User: The target is recombination protein RecR: MRDLLDVKRDPATLCVVEAPVDVMAIEQSASFRGHYYVLMGHLSPIDGIGPEQLGLDALCERFDAGEINEVILATNPTVEGEATAYYISERARSAEITVSRIAHGVPLGGELEYTDANTLAHALSGRTVMRE

The starting minibinder is: QLEEKLKKFFEKYGKYFAKVIYKRLDEKLKENGIDEKVDFSSKPNYKELYLYYQELLEALKKKDKKKIKELIKILNQ

Here is the predicted structure of the unmutated complex.
Amino acid sequence: MRDLLDVKRDPATLCVVEAPVDVMAIEQSASFRGHYYVLMGHLSPIDGIGPEQLGLDALCERFDAGEINEVILATNPTVEGEATAYYISERARSAEITVSRIAHGVPLGGELEYTDANTLAHALSGRTVMRE
Amino acid sequence: QLEEKLKKFFEKYGKYFAKVIYKRLDEKLKENGIDEKVDFSSKPNYKELYLYYQELLEALKKKDKKKIKELIKILNQ
């Protein structure tokens, strides 16, 4: 009873990314089985890009509809990406959705011996959030 | 104009940028061995914070110590 459903994606877990290339990166480096929301950008003071230009009003309506149990914020580790993540997290938490942020810290391929203990512990803690 | 556009943007969304910039600026100064501190406790102008932060990042990349000190002084106003 598991033939066609073994790899079915979970529509209640949503991973938010800035661009299509980020979907490819996550698909290659993690066992993520939820849906993606691709912003096609980020909040940008210089470009005048606000939440409406990113479709966040429609996304927030989905939050309020109760269709989503978890949002994983995988925007880039830039000022704009983190600000965008903060904006989205505020709205998702208002709808009682579990919000997580992908871990940023230990460079992939870095040696544990040269990695600060706090950075390593933080990255390991963040690892468990992405499995959910 | 650009100035008015930025002002309106930051009136609505400035707090989301300020939180990130405060954390990253402290980390970046520490990484570069800069012992001057930026006092964020009274920074109401998010637009200024954002623009000067971008300039500071460039000055740090170029290791322009004079510019770094100048920008930290401005940010501490």
């Amino acid at each position: 009873m598991r033939d066609l459903l073994d790899v079915k994606r979970d529509p209640a877990t949503l991973c938010v990314v800035e661009a299509p290339v980020d979907v490819m990166a996550i698909e290659q480096s993690a066992s993520f089985r939820g849906h993606y929301y691709v912003l096609m950008g980020h909040l940008s003071p210089i470009d005048g890009i606000g939440p409406e230009q990113l479709g966040l009003d429609a996304l927030c309506e989905r939050f309020d509809a109760g269709e989503i149990n978890e949002v994983i914020l995988a925007t880039n580790p830039t000022v704009e990406g983190e600000a965008t993540a903060y904006y989205i997290s505020e709205r998702a938490r208002s709808a009682e959705i579990t919000v997580s942020r992908i871990a940023h810290g230990v460079p992939l391929g870095g040696e544990l011996e040269y990695t600060d203990a706090n950075t390593l512990a933080h990255a390991l803690s963040g690892r468990t959030v992405m499995r959910e | 104009q650009l100035e008015e556009k930025l002002k309106k943007f930051f009136e609505k969304y400035g707090k989301y940028f300020a939180k990130v910039i405060y954390k990253r600026l402290d980390e970046k100064l520490k990484e570069n061995g800069i012992d001057e501190k930026v006092d964020f406790s009274s920074k109401p102008n998010y637009k200024e914070l954002y623009l000067y932060y971008q300039e500071l990042l460039e000055a740090l990349k170029k290791k322009d110590k004079k510019k770094i000190k100048e920008l930290i002084k401005i940010l501490n106003q």

All structures and binding effects here are computed, not measured. What does Y16R/V20K/R24N/Y50F do to the binder?

Reply: It is predicted to bind far worse, with no reliable pose. In the template, helix 1 residues Tyr16, Val20 and Arg24 respectively hydrogen-bond to target Glu90 and Arg91, cover target Val79 and pair with target Glu82. On helix 2, Tyr50 hydrogen-bonds to target Glu80. The mutations probably disrupt several of these interactions.

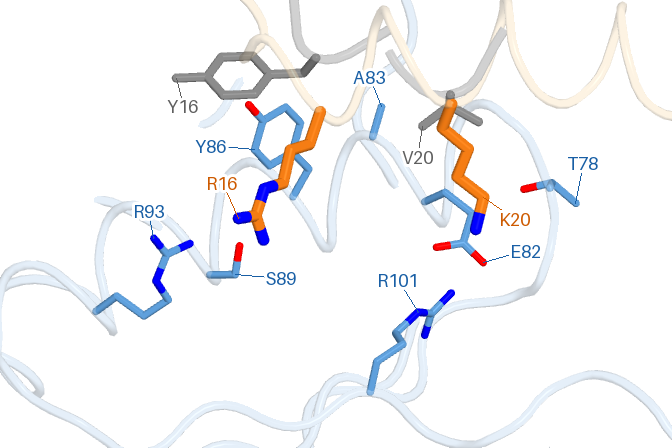
Y16R and V20K are overlaid on the template's pose near target Glu82, Ala83 and Tyr86, with old side chains gray, new ones orange and target residues blue. Dashes in these pictures mark polar contacts in a single prediction; some don't hold up in repeat predictions, and the text doesn't count them.

User: What about D39K?

Reply: Predicted affinity rises sharply, and this design becomes the template. Neither side chain at this loop position holds a target contact. Binder Lys19 gains a hydrogen bond to target Tyr86, but the contacts hardly explain so large an effect.

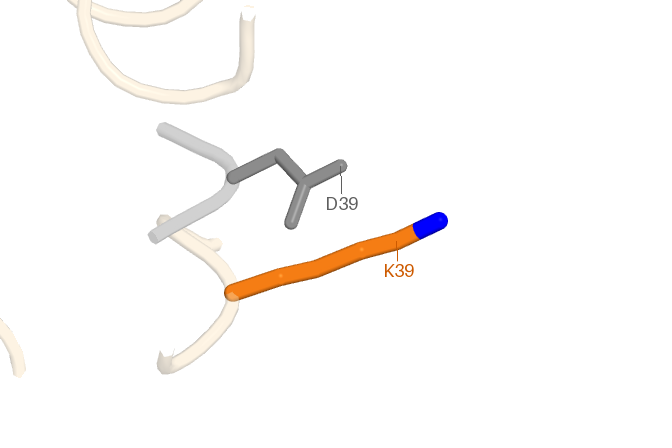
D39K is shown with no target residue close enough to draw.

User: And K5R/F9W/K23R/L57M?

Reply: The modelled interface improves, so these mutations are kept. On helix 1, Phe9 lies against target Ser44 and Pro45. The larger Trp9 also reaches target Leu43, Gly48 and Ile49, and hydrogen-bonds to Ile49's backbone, which a phenyl ring cannot do. Unlike Lys23, Arg23 forms a salt bridge with target Glu82. Binder positions 5 and 57 remain unengaged. Trp9 is a plausible contributor, though it is not isolated.

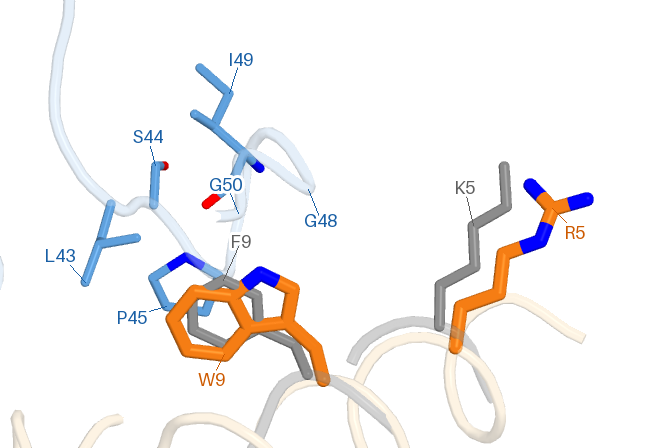
F9W and K5R are shown with target Leu43, Pro45 and Ile49.

User: How does Y16A/F17Q/K28G/E31D fare?

Reply: Predicted binding is much weaker, and no dependable pose emerges. Alanine removes the Tyr16 ring from target Tyr86 and Tyr87, while glutamine puts a polar group where Phe17 meets nonpolar target Leu43, Pro45 and Val79. Binder Lys28 and Glu31 only graze target Leu108, so probably matter less.

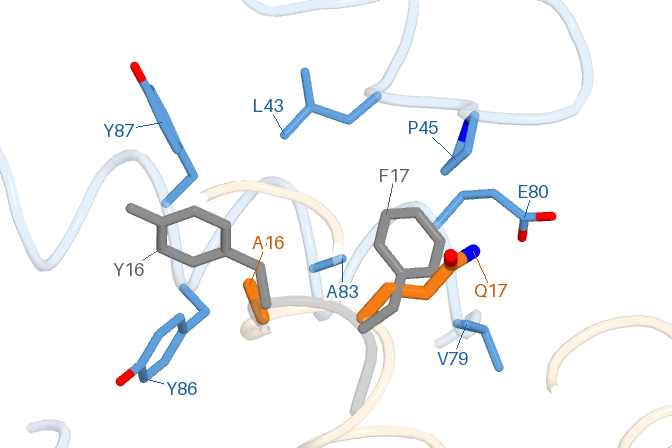
F17Q and Y16A appear with target Leu43, Val79, Tyr86 and Tyr87.

User: What does I21Y do?

Reply: It is expected to reduce affinity. Tyr21 rests on target Val79, which Ile21 only brushes, but binder Tyr50 loses its packing on target Pro45 and Ile46 and its hydrogen bond to target Glu80. The bulkier side chain may shift how the helices sit.

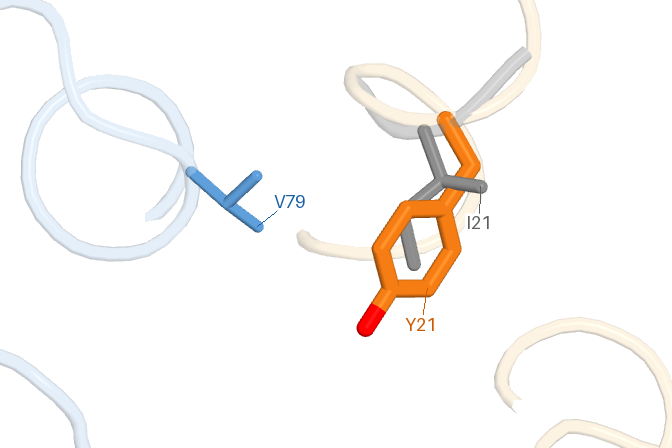
I21Y is shown beside target Val79.

User: And Y13E/Y16Q/F17Y/E27R?

Reply: Predicted affinity falls steeply, leaving the pose uncertain. The binder loses the Tyr13 ring from target Gly50 and Pro51, and the Tyr16 ring from target Tyr86 and Tyr87. Tyr17 adds a hydroxyl at a largely nonpolar site. Any of these could be costly, whereas binder Glu27 is peripheral.

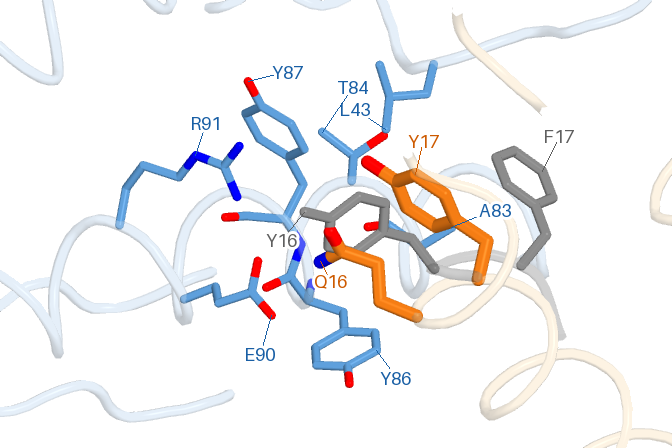
F17Y and Y16Q are overlaid on the template's pose near target Leu43, Tyr87 and Glu90.

User: What happens with L6M/I21Y/K47F/I68V?

Reply: This design is predicted to bind better and becomes the template. Flexible Met6 keeps Leu6's contact with target Pro45 and adds neighboring Ile46. Tyr21 again meets target Val79, and binder Tyr50 again disengages, so that loss can be tolerated. Positions 47 and 68, on binder helices 2 and 3, make no lasting target contact. Since I21Y alone is unfavorable, the accompanying mutations presumably compensate.

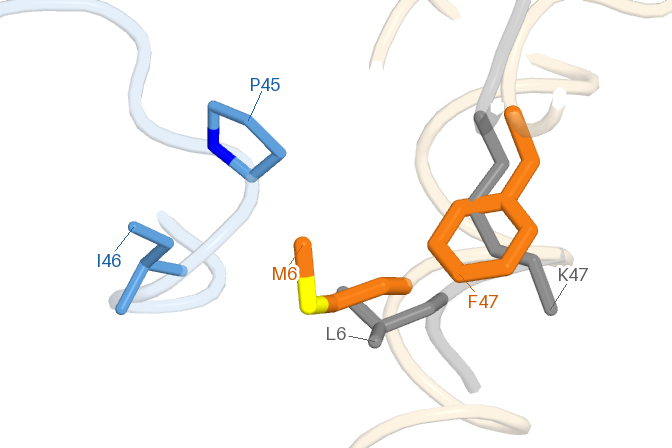
L6M and K47F are shown with target Pro45 and Ile46.

User: What about M6F/Y16F/F17Y/Y21F?

Reply: The modelled interface deteriorates severely, with no trustworthy pose. Phe16 lacks the hydroxyl for hydrogen bonding to target Glu90 and Arg91, while Tyr17 and Phe6 may crowd target Pro45. Keeping aromatic rings is apparently not enough.

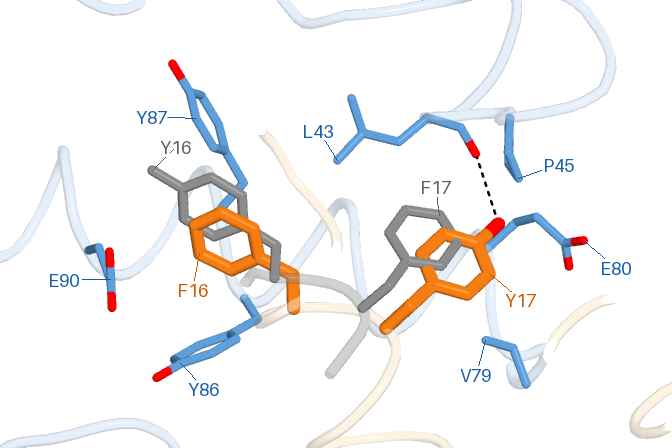
F17Y and Y16F appear with target Pro45, Val79, Tyr87 and Glu90.

User: And M6L/F10H/Y13L/Y53R?

Reply: Predicted binding is far weaker, and the binder cannot be placed reliably. In the template, Met6 and Phe10 cover target Pro45, Tyr13 meets target Pro51, and Tyr53 reaches target Val79 from helix 2. Polar His10 and charged Arg53 probably suit these nonpolar surfaces poorly.

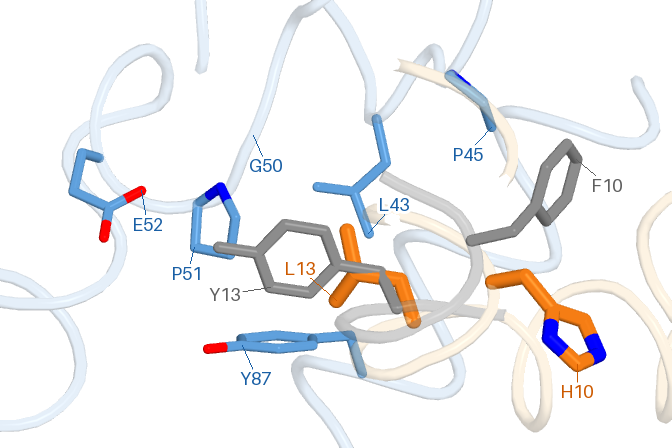
Y13L and F10H are shown with target Pro45, Gly50 and Pro51.

User: What does R23T do?

Reply: Predicted affinity is essentially unchanged, and the template keeps Arg23. Threonine gives up the salt bridge to target Glu82 and adds no contact, suggesting that this bridge is dispensable.

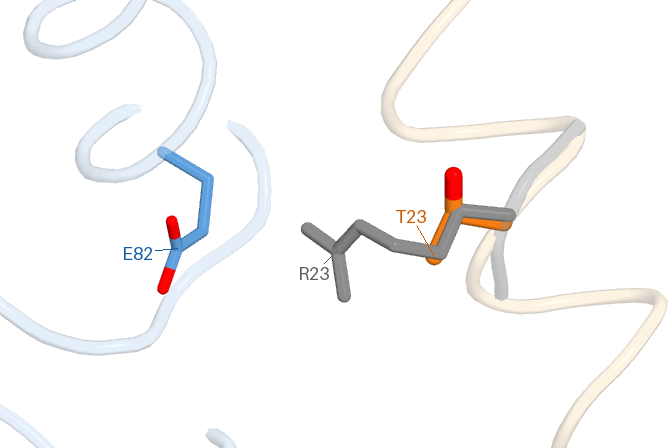
R23T is shown beside target Glu82.

User: How does W9M/K15R/F17L/K19Y fare?

Reply: It is predicted to bind much worse. Met9 loses the hydrogen bond to target Ile49, and both Met9 and Leu17 lose target Leu43, suggesting that smaller side chains underfill this surface. Arg15 retains the salt bridge to target Glu90 but lies near the like charge of target Arg91. Tyr19, like Lys19, leans on target Tyr86.

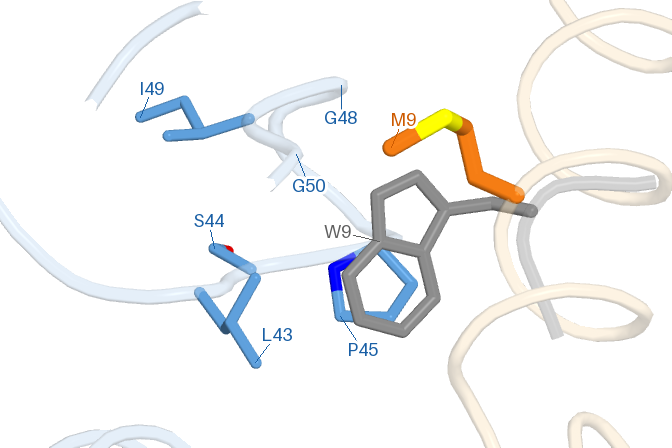
W9M appears with target Leu43, Ser44, Pro45 and Ile49.

User: And L2W/V20A/Y21F/R23E?

Reply: Predicted affinity falls a long way. Phe21 only skims target Val79, Trp2 loses a marginal contact, and binder Arg24 leaves target Thr78. Glu23 trades the salt bridge for a hydrogen bond to target Tyr86 and may repel target Glu82. Ala20 keeps valine's partners, so the contacts explain the drop only partly.

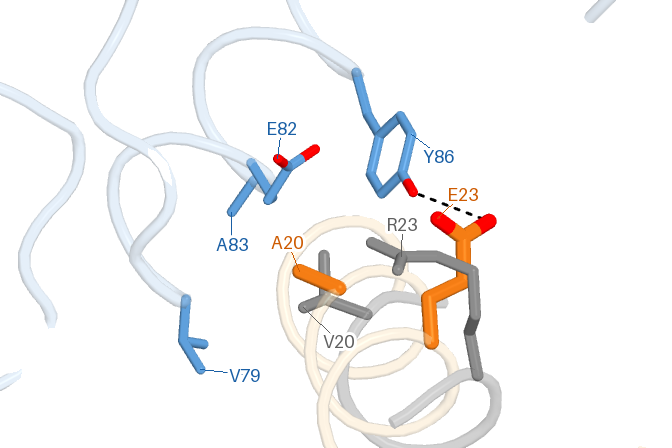
V20A and R23E are shown with target Val79, Glu82, Ala83 and Tyr86.

User: What about L2I/F10Q/R23Q/R24N?

Reply: This is expected to reduce affinity greatly. Gln10 loses target Pro45, and the short Asn24 loses arginine's packing on target Thr78 and hydrogen bond to the backbone of target Pro77. Salt bridges from binder positions 15 and 23 also vanish, though R23T suggests the latter matters little.

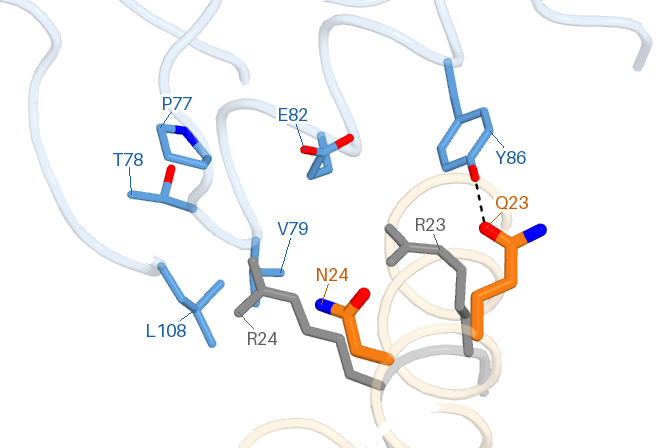
R24N and R23Q appear with target Pro77, Thr78, Val79 and Glu82.

User: What happens with M6I/F17L/R23N/Y53Q?

Reply: The modelled interface deteriorates markedly. Leu17 misses target Leu43 and Glu80, which phenylalanine reaches. Ile6 loses target Ile46, Gln53 loses target Val79, and Asn23 forms no salt bridge. Thinner hydrophobic packing is the likely cause.

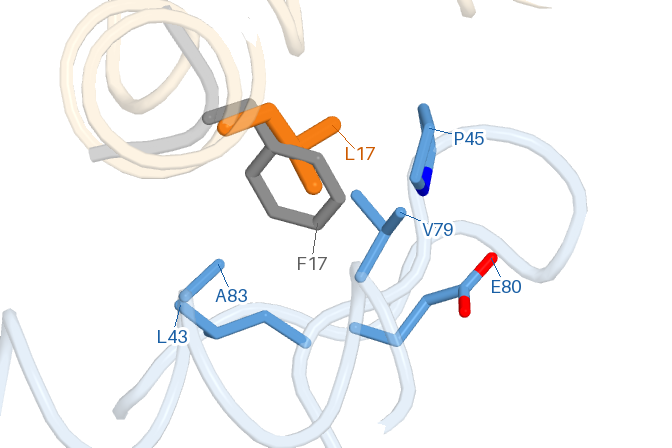
F17L is shown among target Leu43, Pro45, Val79, Glu80 and Ala83.

User: And Y16V/K19W/V20Y/R23N?

Reply: Predicted binding is much weaker, without a settled pose. Val16 cannot reproduce tyrosine's hydrogen bonds or broad contact with the target helix. Trp19 and Tyr20 may also be too bulky where Lys19 meets target Tyr86 and Val20 meets target Val79 and Ala83.

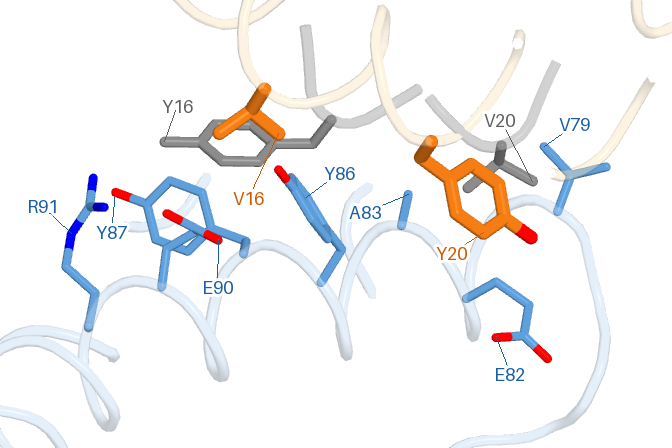
Y16V and V20Y appear with target Val79, Ala83, Tyr86 and Glu90.

User: What does W9M/F10L/K19V/R24I do?

Reply: It is predicted to bind far worse. Met9 and Ile24 lose the hydrogen bonds to the target backbone at Ile49 and Pro77, with Ile24 touching target Leu108 instead. Leu10 and Val19 keep their predecessors' partners, which points tentatively to binder positions 9 and 24.

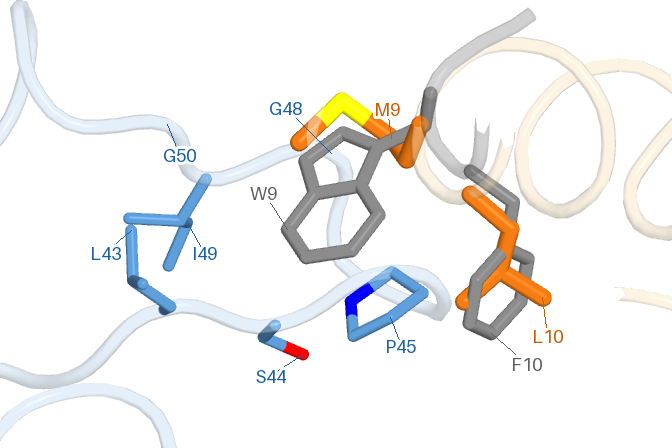
W9M and F10L are shown with target Leu43, Pro45 and Ile49.

User: Which design is best overall?

Reply: The one carrying K5R/L6M/F9W/I21Y/K23R/D39K/K47F/L57M/I68V has a confidently modelled interface and is predicted to bind far better than the start: QLEERMKKWFEKYGKYFAKVYYRRLDEKLKENGIDEKVKFSSKPNYFELYLYYQELMEALKKKDKKKVKELIKILNQ

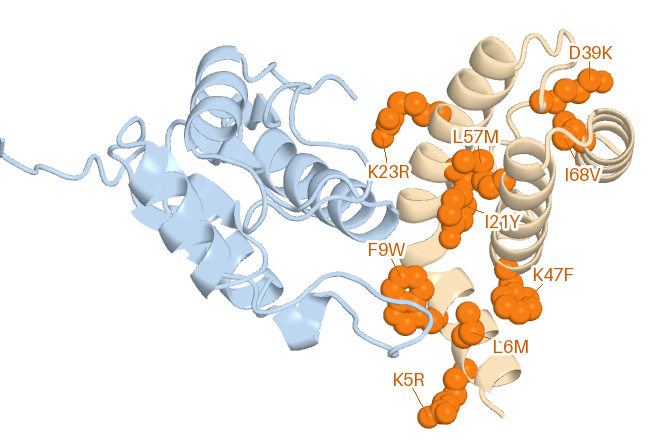
The final complex shows the target in pale blue and the binder in pale orange, with mutated side chains as orange spheres.

User: What does this target want from a binder?

Reply: The predictions favor an aromatic face on helix 1: Trp9 across the target loop from Leu43 to Ile49, Phe17 between target Leu43 and Val79, and Tyr16 along target Tyr86 and Tyr87, hydrogen-bonding to target Glu90 and Arg91. Around these, they favor hydrophobic packing from binder Met6, Phe10, Tyr13, Val20 and Tyr53, and a long hydrogen-bond donor, Arg24, reaching the target backbone. Binder Lys39 is preferred to aspartate for unclear reasons, while Arg23's salt bridge appears optional.

They disfavor shrinking the aromatic residues, adding polarity at binder positions 10, 17 or 53, and shortening Arg24. Most of this evidence comes from combined mutations, so the preferences at individual positions remain inferences.